# Side-chain swaps in a minibinder against SUS1

A tyrosine on one helix of Ogataea SUS1, a transcription and mRNA export factor, offered a binder both an aromatic ring and a hydroxyl for hydrogen bonding. The starting 64-residue minibinder laid its second helix across that residue. Every statement about binding here rests on computed structures and computed assessments of the interface, not on experiments.

Target sequence: MSSQDIKARLEQELIASGKYQDIYNFLKIQLANSGWTEQFAELASETIAKTPESQDLRFVELVDKLQPQALSMVPDDVKARTLAKIKEFLDSVIE

Starting binder: MRRRRRRSLRRLVREYAESSGKSREEVIEEIEEDFFETMVMFIAAEHLIENNGFDPEDFPAVFR

In silico complex, binder last:
Amino acid sequence: MSSQDIKARLEQELIASGKYQDIYNFLKIQLANSGWTEQFAELASETIAKTPESQDLRFVELVDKLQPQALSMVPDDVKARTLAKIKEFLDSVIE
Amino acid sequence: MRRRRRRSLRRLVREYAESSGKSREEVIEEIEEDFFETMVMFIAAEHLIENNGFDPEDFPAVFR
């Protein structure tokens, strides 16, 4: 009885319905059009370059390090549109 | 083999909201935010793999 159990169940429904891929692709296009992708590329390159002996820079650790800025860089309108699509799906499977 | 399907999700959300002291709407909003953040970070991970030389096998949860 945790929010993770509910999320895992809904994730499976989202993936099985094909809606996950649809929303994911929508978000990718919106981020690219907004300039997010270029900003993230600069952030990633700078972060990698600042890590001496990059042999210890594991992929998961890098993703975790970049996460606060990557999320904060998303334009408010892109976030709102994506959340609306997620909400439409959740309304259809929960109701 | 087959069990009850979509109706159990409605009950799960209600039961979690009640036990956590959250409204149904608060629970749904938390789930929506989590999906959004996960998708952004999967896109970020995909970029690192394609453009910064990282191996998709190092982050297999990203690629199903």

Each candidate carried swaps in the parent sequence, meaning the best binder design up to that point.

1. I43→V, in helix 2, came out level with the parent sequence in the prediction. The shorter valine still met target Y24, K28, L31 and W36, but gave up L27 and a backbone hydrogen bond to Y24 at no evident cost. I43 stayed.

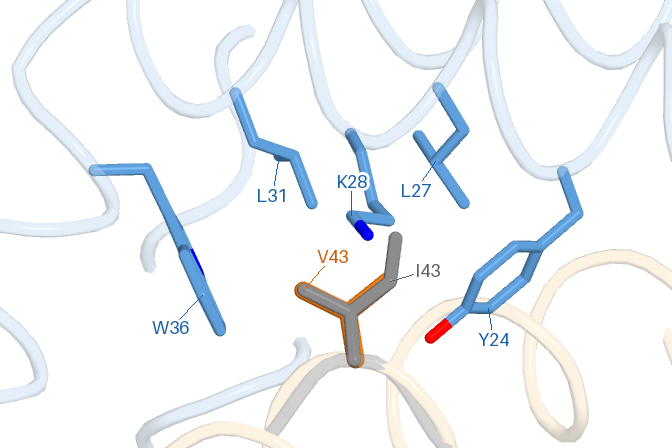
I43→V beside target Y24, L27, K28, L31 and W36, with the old side chain gray, the new one orange and target residues blue. Throughout, dashed lines are the polar contacts of just the one model drawn; the text goes by what most predictions agree on, which may be fewer bonds.

2. Y16→L, M41→N and F42→V together made no real predicted difference and were not kept. In helix 1, L16 held target S3 and I6 but lost S2. N41 only grazed target V63 and Q67, where methionine had covered Q67, A70 and L71. V42 remained against target Y24.

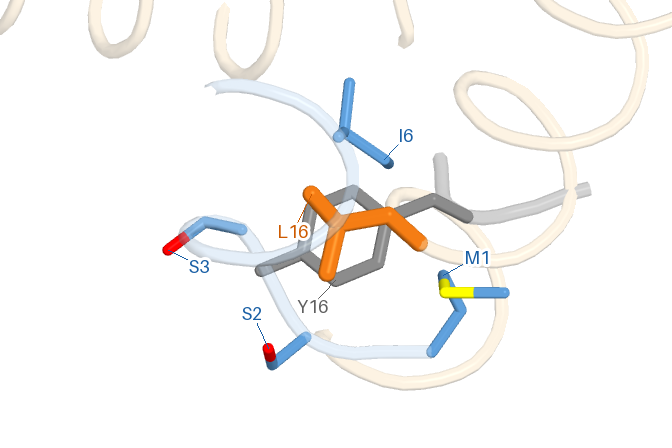
Y16→L near target M1, S2, S3 and I6.

3. S20→K, E32→T and A44→I came out ahead in the prediction, and all three entered the parent sequence. In helix 2, A44 had reached only target F40, whereas isoleucine added V63, L66, Q67 and A70. T32 traded target L90 for L83, and position 20 had no lasting contact either way. Filling a largely hydrophobic space at 44 seemed the likeliest cause, though no candidate isolated it.

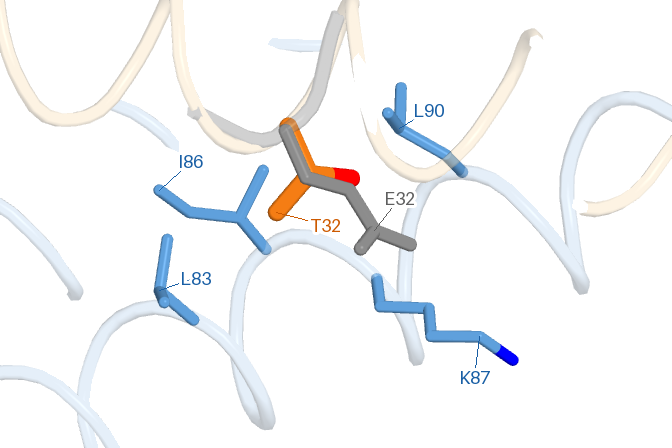
E32→T with target L83, I86, K87 and L90.

4. A61→E, in helix 3, left the prediction about where it was. Neither side chain engaged the target consistently, which fit a position outside the interface. A61 was retained.

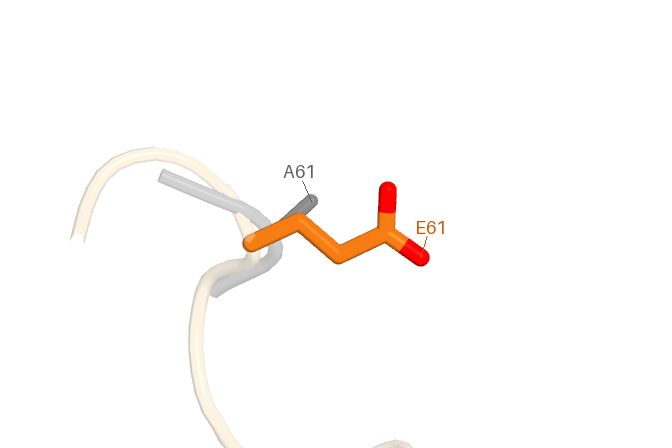
A61→E, with no target residue near enough to draw.

5. With I43→L, the prediction was roughly a tie. Leucine preserved the backbone hydrogen bond to target Y24 and the contacts with Y24, L27 and K28, losing W36. Isoleucine stayed, although the position seemed to accept several aliphatic shapes.

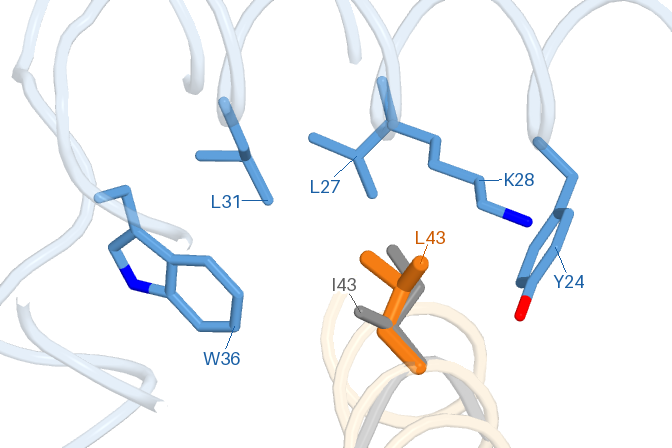
I43→L among target Y24, L27, K28, L31 and W36.

6. L9→Y, E33→D and N52→F finished about even in the prediction and were set aside. In helix 1, Y9 hydrogen-bonded to target E13 and added L10, V93 and I94, while F52 spread from target I48 onto A44 and S45. The shorter D33 lost the salt bridge to target K79, so gains and losses may have cancelled.

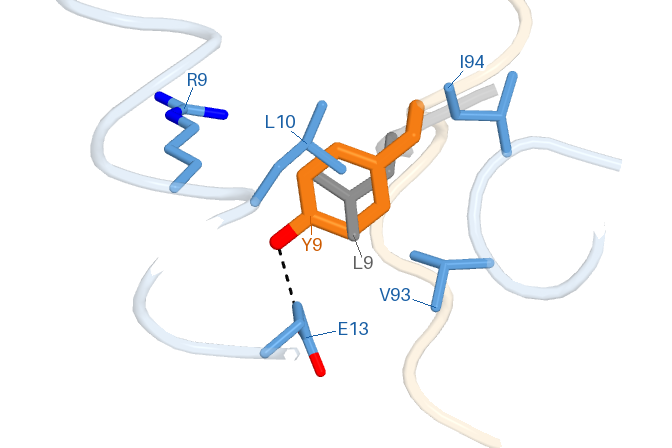
L9→Y with target R9, L10, E13, V93 and I94.

7. H47→L, late in helix 2, came out neither ahead nor behind in the prediction. Histidine had rested on target F40 and A41; leucine kept F40 and exchanged A41 for W36 and T37. A more hydrophobic side chain brought no evident benefit, and H47 remained.

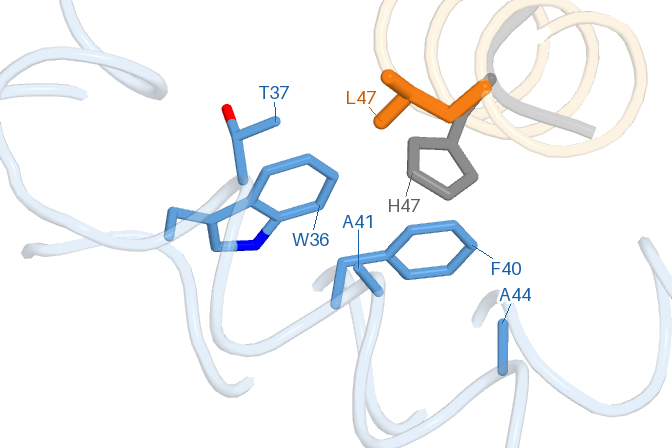
H47→L near target W36, T37, F40 and A41.

8. T38→R put the candidate ahead in the prediction and was carried forward. Threonine, midway along helix 2, had only brushed target Y20. Arginine formed a salt bridge with target E11. As the sole swap it earned the credit, probably because its long, positively charged side chain reached a carboxylate that threonine could not.

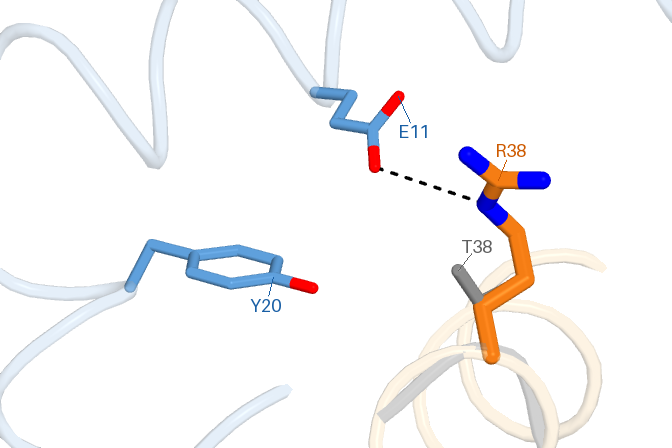
T38→R with target E11 and Y20.

9. I31→Q, T32→Y and D34→E, all in helix 2, fell behind in the prediction and were dropped. Isoleucine had lain against target K7, L10 and L90, of which glutamine kept only L10. Y32 left target L83 and I86 and picked up L90, while E34 preserved the salt bridge to target K7. Poorer cover of this hydrophobic patch was a plausible cause, with no single swap isolated.

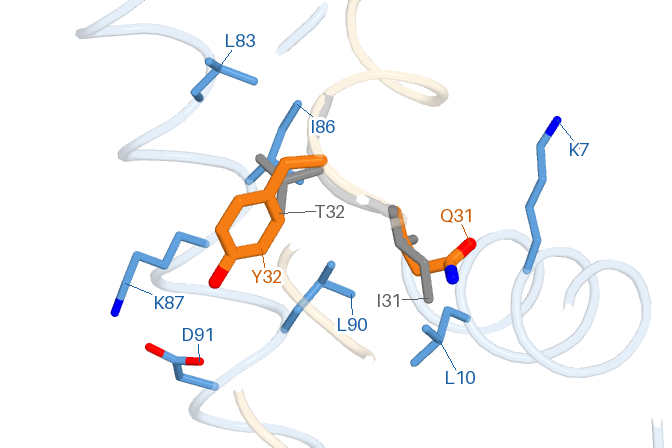
T32→Y and I31→Q amid target K7, L10, L83, I86, K87 and L90.

10. For T32→I, F42→G and D58→E, the prediction placed the candidate behind the parent sequence, which stood. I32 and E58 kept the same partners. G42 retained the backbone hydrogen bond to target Y24 but had no side chain to lay against it, and binder D34 lost its salt bridge to target K7. Glycine, which also tends to destabilize helices, was a reasonable but unproven suspect.

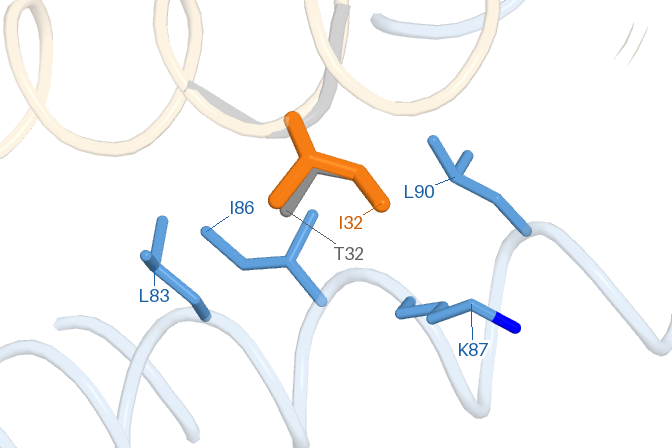
T32→I facing target L83, I86, K87 and L90.

11. L9→I, R10→K and R64→E came out behind in the prediction and were discarded. I9 lost target R9. K10 stayed against target I94 but lacked arginine's hydrogen bond to the E95 backbone, and E64, at the binder's tail, scarcely reached target Q4. The losses suggested a looser hold by helix 1.

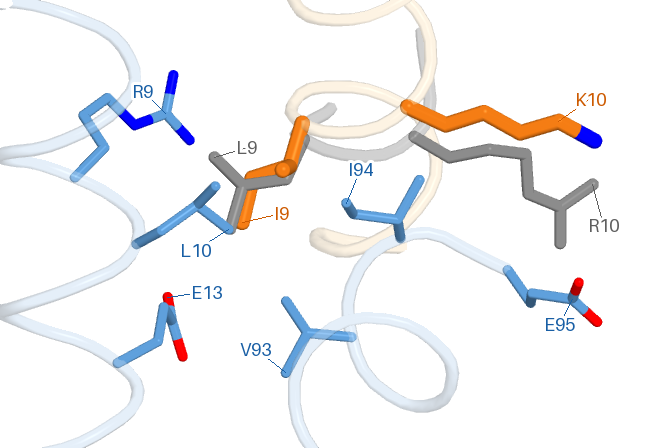
L9→I and R10→K with target R9, L10, E13, V93, I94 and E95.

12. S8→T, in helix 1, produced a predicted draw. Both small hydroxyl side chains merely skimmed target R9, so the extra methyl group apparently had little to do. S8 stayed.

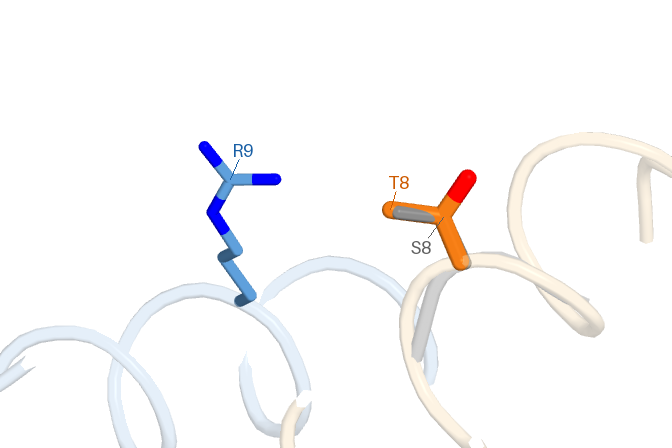
S8→T next to target R9.

13. R10→F, F42→V and N52→M landed behind in the prediction and were not adopted. F10 kept target I94, but its ring could not supply the hydrogen bond to the E95 backbone. V42 lost its backbone bond to target Y24, while M52 added target A44 and S45. Since V42 had been tolerated in candidate 2, suspicion leaned toward the loss of R10.

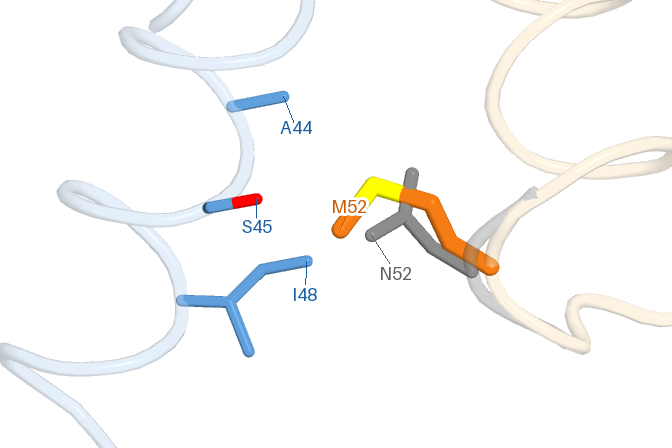
N52→M beside target A44, S45 and I48.

14. L9→N, L12→N and L48→M moved ahead in the prediction, giving a new parent sequence. N9 hydrogen-bonded to target E13 and the V93 backbone while touching L10 and I94. N12 gave up target M1, and M48 kept target F59 and L62 but lost L66. Binder R6 and R24 also gained hydrogen bonds to the target's E95 backbone. This polar network may have outweighed the lost packing, though the swaps were never tested separately.

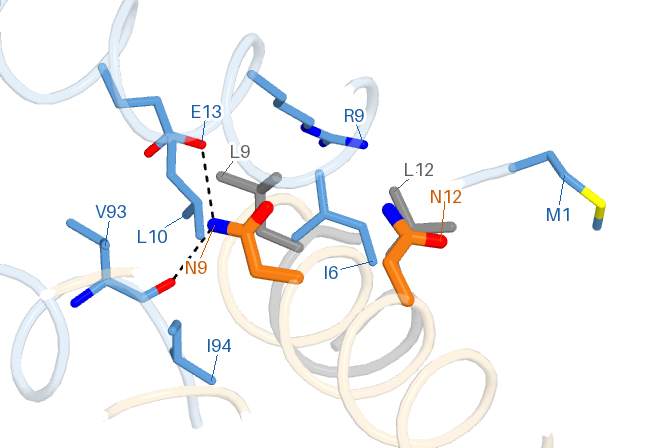
L9→N and L12→N near target M1, I6, R9, L10, E13, V93 and I94.

15. E37→D, in helix 2, left the prediction essentially unchanged. Aspartate kept the contact with target L71 and the backbone hydrogen bond to Q67, so neither seemed to need the longer side chain. E37 remained.

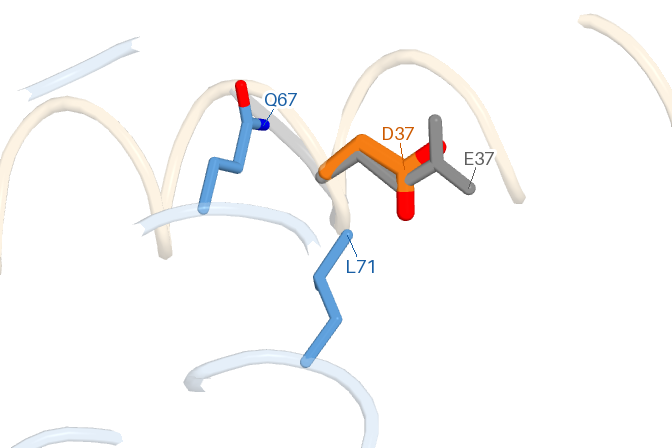
E37→D with target Q67 and L71.

16. V13→A, F42→G and I43→L came out behind in the prediction, leaving the parent sequence in place. A13 settled against target I94, but G42 lost its packing against target Y24 and L43 lost target W36. Binder R6 and N9 also lost hydrogen bonds to the target's C-terminal backbone. Because I43→L alone had been neutral, glycine again seemed a likely contributor, although A13 could not be cleared.

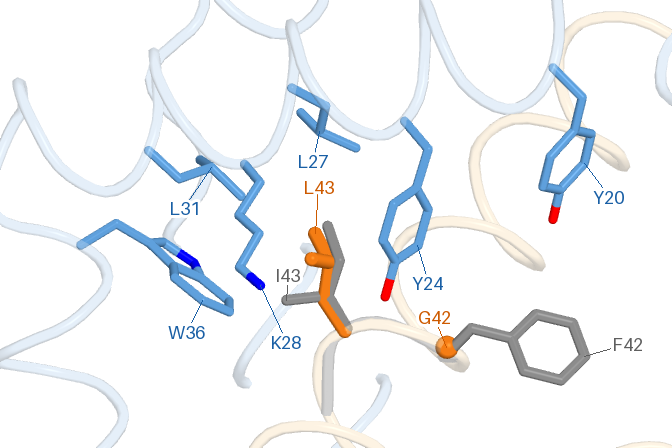
I43→L and F42→G among target Y20, Y24, L27, K28, L31 and W36.

The best design was candidate 14, far ahead of the start in the prediction and with a confidently modelled interface. It carried L9→N, L12→N, S20→K, E32→T, T38→R, A44→I and L48→M.

Final binder: MRRRRRRSNRRNVREYAESKGKSREEVIEEITEDFFERMVMFIIAEHMIENNGFDPEDFPAVFR

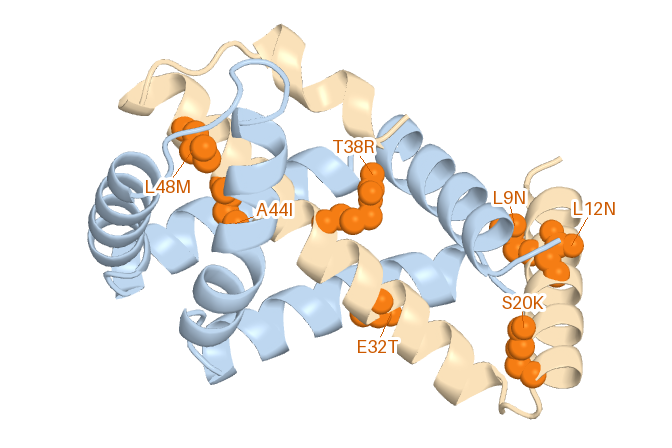
The whole final complex, with the target pale blue, the binder pale orange and side chains that differ from the start as orange spheres.

The predictions favored a binder with a long hydrophobic face on helix 2. Binder I31, F35, F36 and M39 covered nonpolar target surface, F42 and I43 met target Y24, and I44 filled the space beside target F40, although its benefit was inferred from a combined swap. Position 43 accepted valine or leucine as well. Farther along, binder M48, I49, F54 and F59 gathered around the target's own F59.

Around that core, the predictions favored polar side chains within reach of a partner: most clearly arginine at 38 for target E11 and, less certainly, asparagine at 9 for target E13 and the V93 backbone. They disfavored candidates that put glycine at 42, replaced R10, or combined a polar residue at 31 with a bulky one at 32, though each of those changes came with other swaps.